Designing a minibinder against an archaeal ArsR-family regulator

A tyrosine on a helix near the target's C-terminus stood out in this site, its ring beside two small alanines on a surface bordered by glutamates. The target was an archaeal transcriptional regulator of the ArsR family, and the binder was an 85-residue helical miniprotein. All structures and outcomes described here came from a structural model and remain unverified predictions.

Target sequence: MSENMCGSETFDGIPEVPDEVGGMVERAGGIDKIVRGLPSEDVLTEKCQIFAALSSSVRLRIMYILAGADLCPSAIKVLTGMSESRISYHLDILEGAGLVKHGPWRRWRIYSLTEEGRAFMYASERSDANAI

Starting binder: QNEEEAEKKLEEMQKKFRKAMDELYNLLREKRDSEEGRRLGEEFSALLMQFIDKSRRIKDPEEKYNFRKEVYEAMKKILEELKKQ

Predicted structure:
């Protein structure tokens, strides 16, 4: 049974993979263990929304700006040089991902990082502090 | 009423949570060249990623409070270790 592996016999019901890969799966505890370790589709979708929101240099700039101060959109406009419609578009994406929020303060609408947004900025900068 | 009290409690915890997170971040940046600072910094980053991973799915104010308190206490432990030098 050994060899001729060439034996490109399937391993444990994974017919599209080489035997070496099947061995890697076995060392990880088998297919069932790997699958049980996967997040649910809802969790994956939520994580993708966060990463998509942060895959923009413009939105990252807004995150850094808000890490420094809670601001109204007009202030963000001045600091970024963007139109109000562009700022609103990006703030909506960040808010949808749970990274920024807004609330009333006196007669202003003030944007701030959520706890999640701030946690991300701190965790992210910590890991990149030297590598960047 | 009971819901209102839970929300006020959560608000107070959120202030403590943010303050602890800010303090830890700044102190760890100061100590990032030391072995202890790097080790505890990794612990802090992992804790923050756990928070991000779970926080958005919690909707109940009392559960939000309990989870934040749990993370807050973990941050305080890291902070205490850093201050011992």
């Amino acid at each position: 049974m050994s060899e001729n592996m060439c034996g490109s016999e399937t391993f444990d019901g994974i017919p599209e993979v080489p035997d070496e890969v099947g061995g890697m799966v076995e060392r990880a505890g088998g297919i069932d263990k790997i699958v049980r370790g996967l997040p649910s589709e809802d969790v994956l979708t939520e994580k993708c929304q966060i990463f998509a929101a942060l895959s923009s240099s413009v939105r990252l700039r807004i995150m850094y700006i808000l890490a420094g101060a809670d601001l109204c959109p007009s202030a963000i406009k001045v600091l970024t040089g963007m139109s109000e419609s562009r700022i609103s578009y990006h703030l909506d994406i960040l808010e949808g991902a749970g990274l920024v929020k807004h609330g009333p303060w006196r007669r202003w609408r003030i944007y701030s990082l959520t706890e999640e947004g701030r946690a991300f900025m701190y965790a992210s900068e910590r890991s990149d502090a030297n590598a960047i | 009423q009971n819901e209102e009290e839970a929300e006020k409690k959560l608000e107070e915890m959120q202030k403590k949570f943010r303050k602890a997170m800010d303090e830890l971040y700044n102190l760890l940046r100061e100590k990032r060249d030391s072995e202890e600072g790097r080790r505890l910094g990794e612990e802090f980053s992992a804790l923050l990623m756990q928070f991000i991973d779970k926080s958005r799915r919690i909707k109940d104010p009392e559960e939000k409070y309990n989870f934040r308190k749990e993370v807050y206490e973990a941050m305080k432990k890291i902070l205490e270790e850093l201050k011992k030098q």

The binder's first two helices lay against the target's Glu115 to Arg126 stretch, and the second also reached the region around target Glu46. Each variant was made from the current lead, initially the starting design, and compared with it.

Met49Leu changed a residue in the binder's second helix that rested on target Ala123. With this change, the binder was predicted to bind just as strongly, and the lead was kept. Leucine also touched Ala123, suggesting that either nonpolar side chain could cover its methyl group.

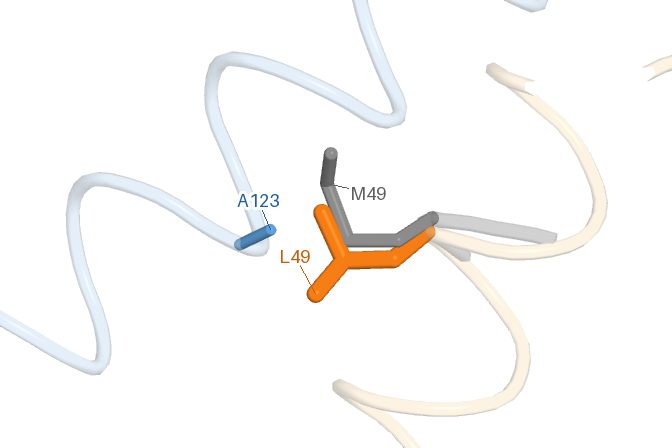
Met49Leu beside target Ala123, with the old side chain gray, the new one orange and target residues blue. Throughout, dashed lines are the polar contacts of just the one model drawn; a bond that most other predictions lack is treated as absent in the text.

Phe51Lys + Ser55Asn altered the same helix, where the phenylalanine lay against target Glu115 and Glu116 and the serine hydrogen-bonded to Glu116. Under these changes, predicted binding was far worse. The model could not place the binder reliably. Aromatic packing or the short serine's fit may have mattered more than an added positive charge, but the effects could not be separated.

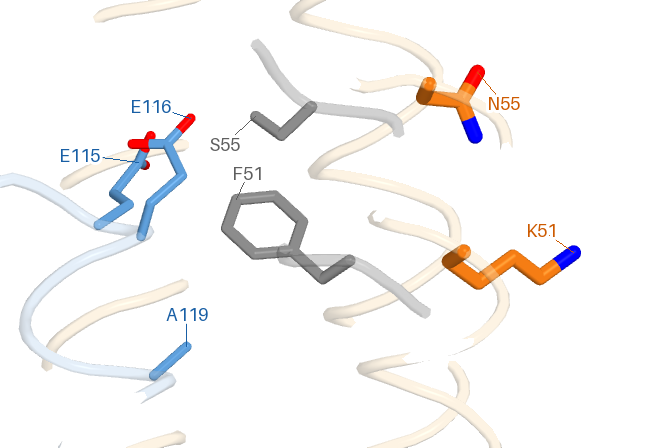
Phe51Lys + Ser55Asn, overlaid on the earlier pose, with target Glu115, Glu116 and Ala119.

Arg32Asn + Met49Asp replaced a binder loop arginine that grazed target Arg126 and Ala129, along with the methionine on Ala123. The variant showed a large loss in computed affinity and no dependable pose. Since leucine had been tolerated at 49, pressing a carboxylate against a nonpolar patch was a plausible cause, though the loop change may have contributed.

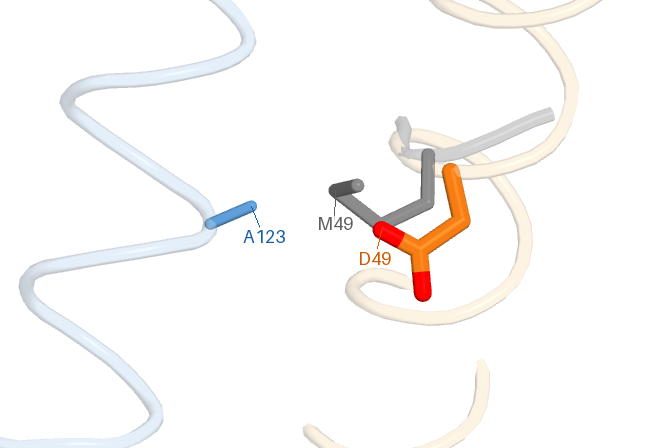
Met49Asp, overlaid on the earlier pose, with target Ala123.

Tyr25Glu changed a first-helix residue that packed against target Tyr122 and Glu125 and hydrogen-bonded to the latter. So edited, the binder was predicted to bind far less strongly, and its placement became uncertain. This single change probably both removed ring packing and set a negative charge against Glu125.

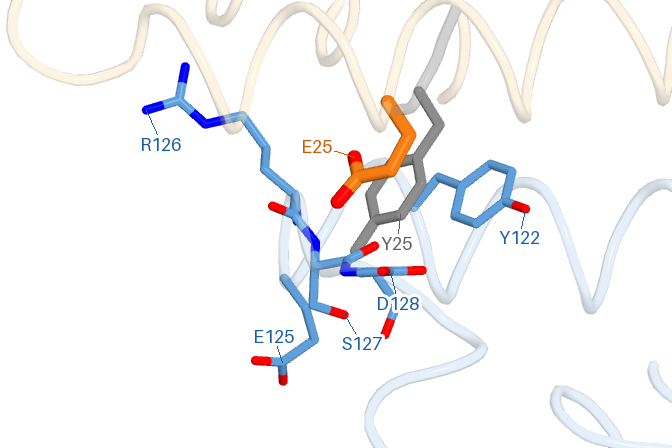
Tyr25Glu with target Tyr122 and Glu125 through Asp128.

Asp53Tyr + Arg56Leu replaced two charged residues in the second helix. Asp53 had formed a salt bridge with target Lys47, while Arg56 had paired with Glu46, touched Gly98 and Glu116, and hydrogen-bonded to the backbone of Gly96 and Ala97. Modelled binding was essentially unaffected, and the lead stayed. The tyrosine lay against target Lys47, Ile50 and Phe51, and the leucine against Ile50, Gly98 and Glu116. New nonpolar packing may have offset the lost polar bonds.

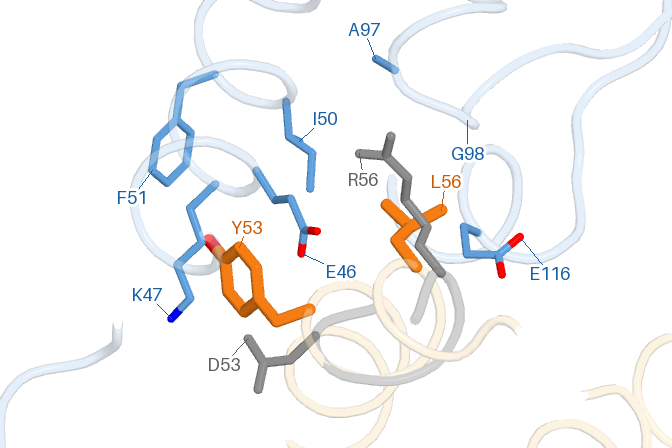
Asp53Tyr + Arg56Leu with target residues including Glu46, Lys47, Ile50 and Phe51.

Arg18Thr + Arg56Glu removed a first-helix arginine that touched target Arg118 despite their like charges, and reversed the charge facing Glu46. Predicted affinity fell relative to the lead. The binder adopted a different pose, in which neither new residue kept a stable contact. Repulsion of Glu56 by target Glu46 and Glu116 was a reasonable explanation, although Thr18 was not tested alone.

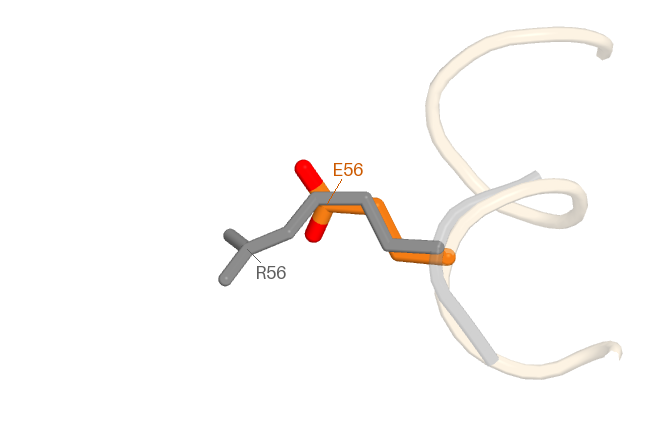
Arg56Glu, with the old binder overlaid on the new pose and no target residue near enough to draw.

Ser45Lys lengthened a second-helix residue that only brushed target Ala123 and Arg126. With lysine there, the binder was expected to bind more strongly, and this variant became the current lead. The lysine lightly touched Ala123 and Glu125, while binder Asp22 lost its packing against Tyr122. Attraction to Glu125 may have helped, but such faint contacts left the gain largely unexplained.

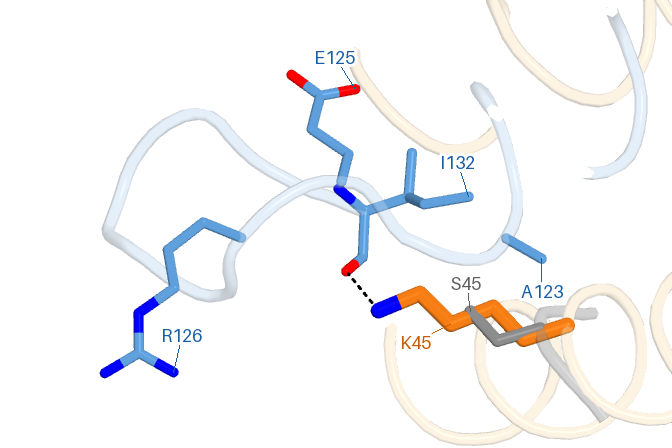
Ser45Lys with target Ala123, Glu125, Arg126 and Ile132.

Lys45Arg + Asp53Met changed that lysine, at the edge of Ala123 and Glu125, and the aspartate paired with target Lys47. Predicted binding was better, and both changes were carried forward. The arginine settled against Ala123, and the methionine against target Lys47, Ile50 and Phe51. Binder Ile52 and Arg56 also reached Ile50. Fuller coverage of nonpolar surface probably helped, though neither change could be credited alone.

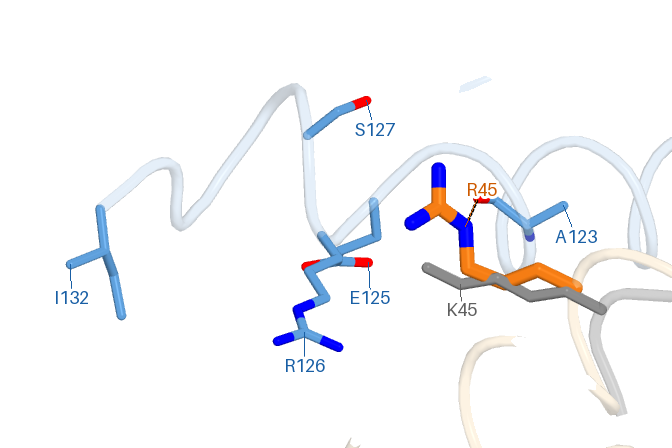
Lys45Arg with target Ala123, Glu125, Arg126, Ser127 and Ile132.

Arg38Ile changed a second-helix residue that just reached target Arg126. The variant matched the lead in computed affinity and was not retained. Isoleucine made the same glancing contact, suggesting that this position contributed little.

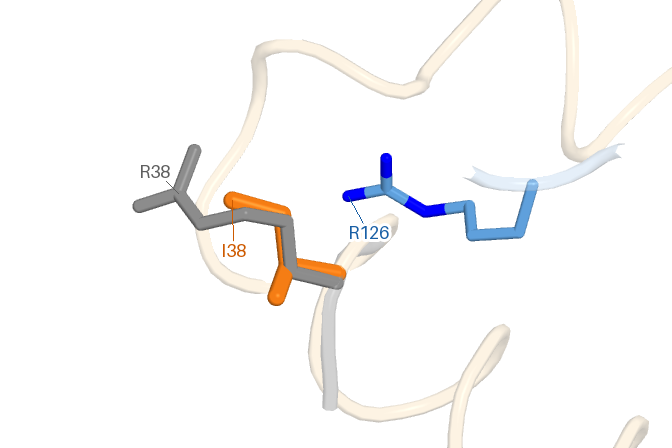
Arg38Ile beside target Arg126.

Glu42Arg reversed a charge on the second helix that had no lasting target contact. The binder was predicted to bind about as strongly, leaving the lead unchanged. The arginine found no partner either, and a new contact between binder Phe51 and target Ala119 brought no evident benefit.

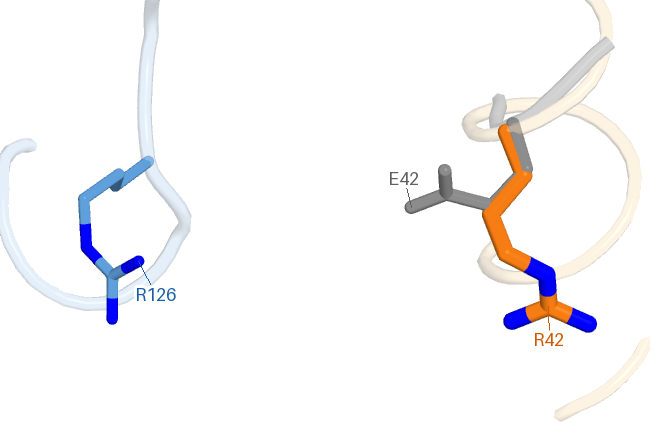
Glu42Arg near target Arg126.

Ile52Val shortened a central second-helix residue that touched target Ile50, Glu116, Ala119 and Phe120. Modelled binding was better, and this variant became the lead. Valine kept all these partners except Ile50, while binder Phe17 drew away from Glu115 and Met53 from Lys47. The contacts did not explain the gain, although a smaller branched side chain may have fitted this space more comfortably.

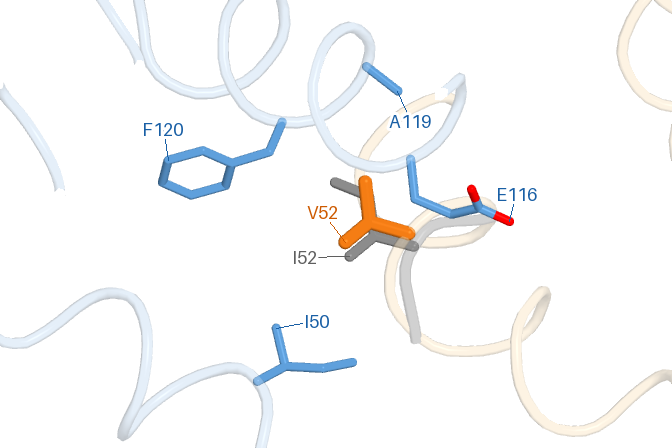
Ile52Val with target Ile50, Glu116, Ala119 and Phe120.

Phe17Tyr added a hydroxyl to a first-helix ring that now only skimmed target Glu115. Predicted affinity dropped, and the lead was kept. The tyrosine grazed Glu115 and Ala119. Binder Arg18 took up a salt bridge with Glu115, but third-helix Arg68 lost its own, and Arg56 lost its hold on Ile50 and the Ala97 backbone. Accommodating the hydroxyl may have disturbed the wider fit.

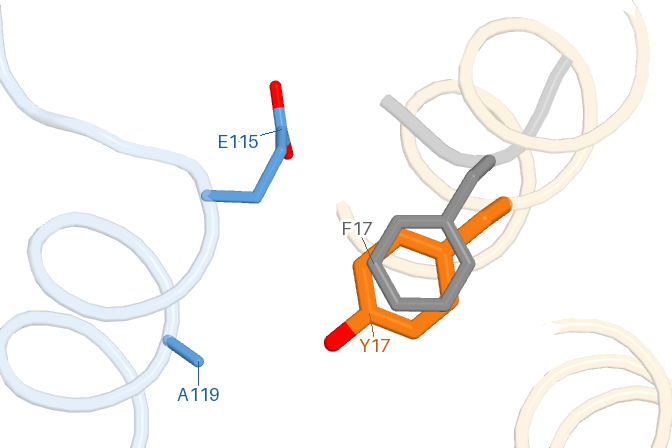
Phe17Tyr with target Glu115 and Ala119.

Arg56Tyr replaced a binder arginine that, in this lead, packed against target Ile50 and Ala97 and hydrogen-bonded to Gln49 and the backbone of Gly96 and Ala97. The binder was expected to bind less strongly. Tyrosine touched Glu46 and Ile50 and bonded to the Lys47 backbone, while binder Arg57 lost its salt bridge with Glu46. Leucine had been tolerated here alongside Tyr53, so arginine was not always required; the rigid ring may have compensated poorly for the lost bonds.

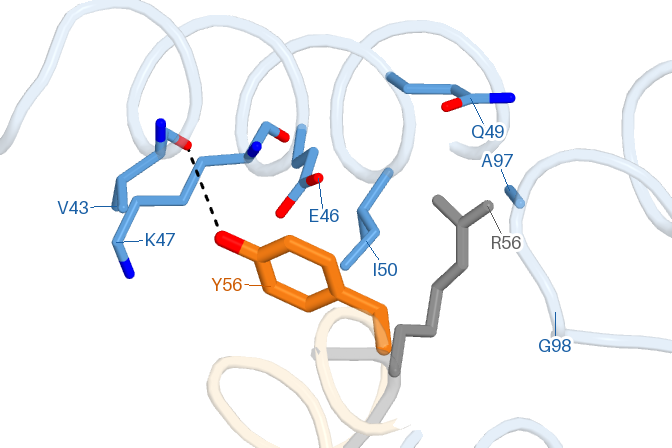
Arg56Tyr with target residues including Glu46, Lys47, Gln49, Ile50 and Ala97.

Ser34Asn changed a binder loop residue that lay clear of the target. Computed binding was about the same, and the lead stood. Asparagine also made no stable contact, and the salt bridge from binder Arg57 to Glu46 disappeared without apparent cost.

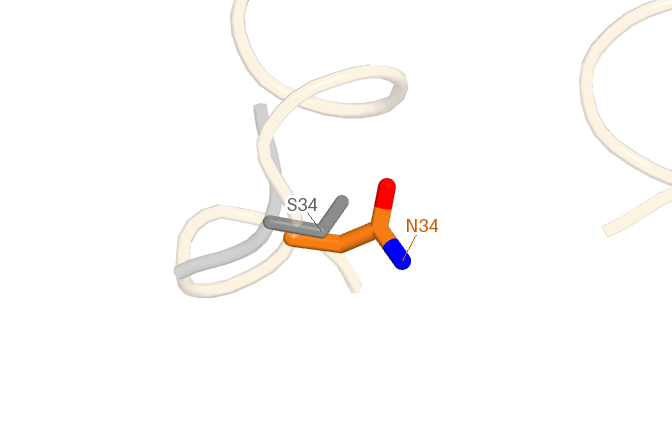
Ser34Asn, with no target residue near enough to draw.

Asp33Lys + Gly41Glu altered a loop residue and a second-helix residue, neither in regular contact with the target. Predicted affinity was on a par with the lead, which was kept. Lys33 remained free and Glu41 just reached target Ser127, so both charges probably stayed largely in solvent.

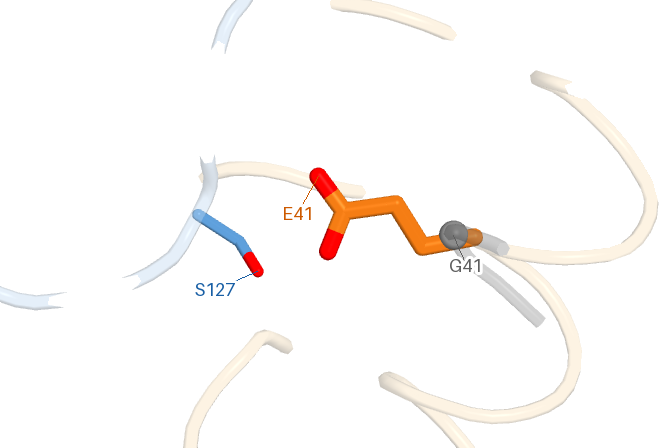
Gly41Glu beside target Ser127.

Asn26Ala + Arg57Gln changed a noncontacting first-helix residue and an arginine that touched target Val43 and paired with Glu46. The binder was predicted to bind about equally well, so the lead remained. Ala26 made no contact, Gln57 stayed against Val43, and binder Lys59 took over the pairing with Glu46, perhaps masking the arginine's loss.

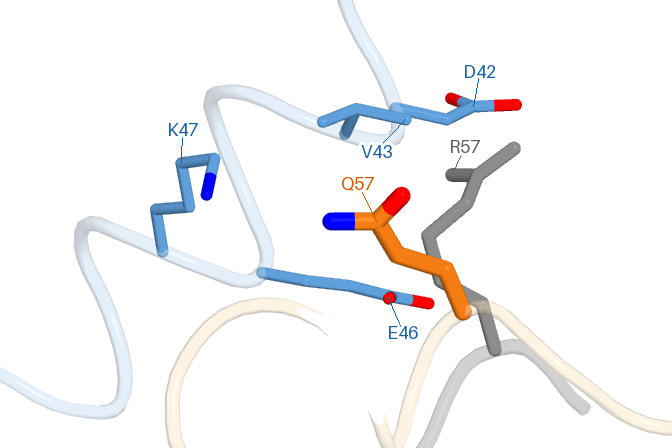
Arg57Gln with target Asp42, Val43, Glu46 and Lys47.

Met21Lys + Leu48Glu placed charges in the first and second helices. Both original residues had packed against target Ala119 and Tyr122, with Met21 also touching Arg118 and Leu48 touching Ala123. Modelled binding was far worse, and no reliable pose emerged. Burying charges on this nonpolar patch was the likely cause, though each change's share was unknown.

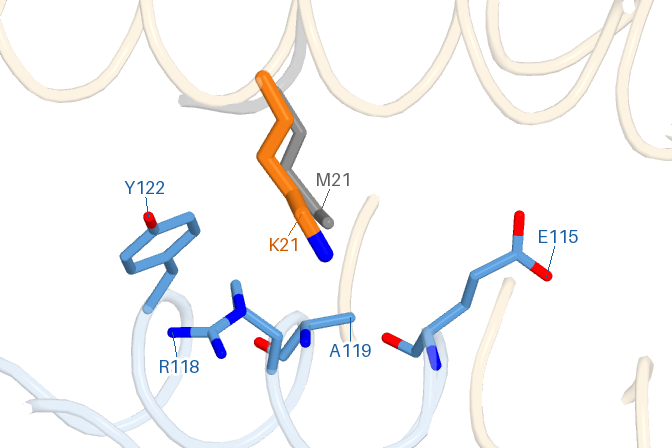
Met21Lys, overlaid on the earlier pose, with target Glu115, Arg118, Ala119 and Tyr122.

The best design overall carried Ser45Arg + Ile52Val + Asp53Met. It was predicted to bind far better than the starting design, with a confidently modelled interface.

Final binder: QNEEEAEKKLEEMQKKFRKAMDELYNLLREKRDSEEGRRLGEEFRALLMQFVMKSRRIKDPEEKYNFRKEVYEAMKKILEELKKQ

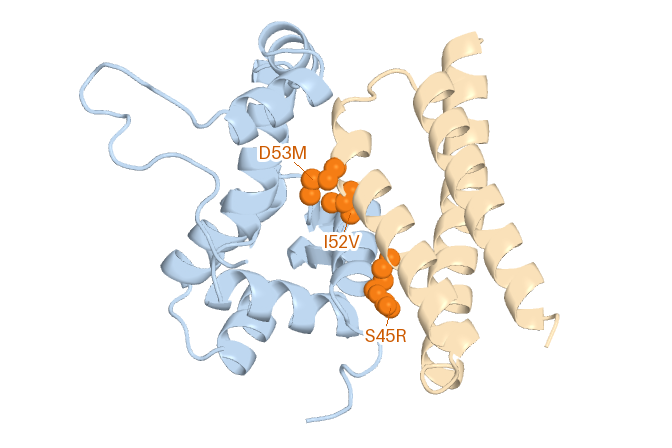
The final complex, with the target pale blue, the binder pale orange and side chains that differ from the start as orange spheres.

The predictions favored a nonpolar center over target Ala119, Phe120, Tyr122 and Ala123, supplied by binder Met21, Leu48, methionine or leucine at 49, and valine in preference to isoleucine at 52. Tyr25 suited target Tyr122 and Glu125, while binder Phe51 and Ser55 together suited Glu115 and Glu116, with Arg68 pairing with both glutamates. A long basic residue was favored at binder position 45. The best design also covered target Ile50 and Phe51 with Met53 and used Arg56 to hydrogen-bond to the Gly96 and Ala97 backbone.

The predictions disfavored variants that put charges into the central packing positions, glutamate at 25 or 56 facing the target's own glutamates, or tyrosine at 17 or 56. Binder positions 26, 33, 34, 38, 41, 42 and 57 tolerated the changes tried but offered no predicted gain.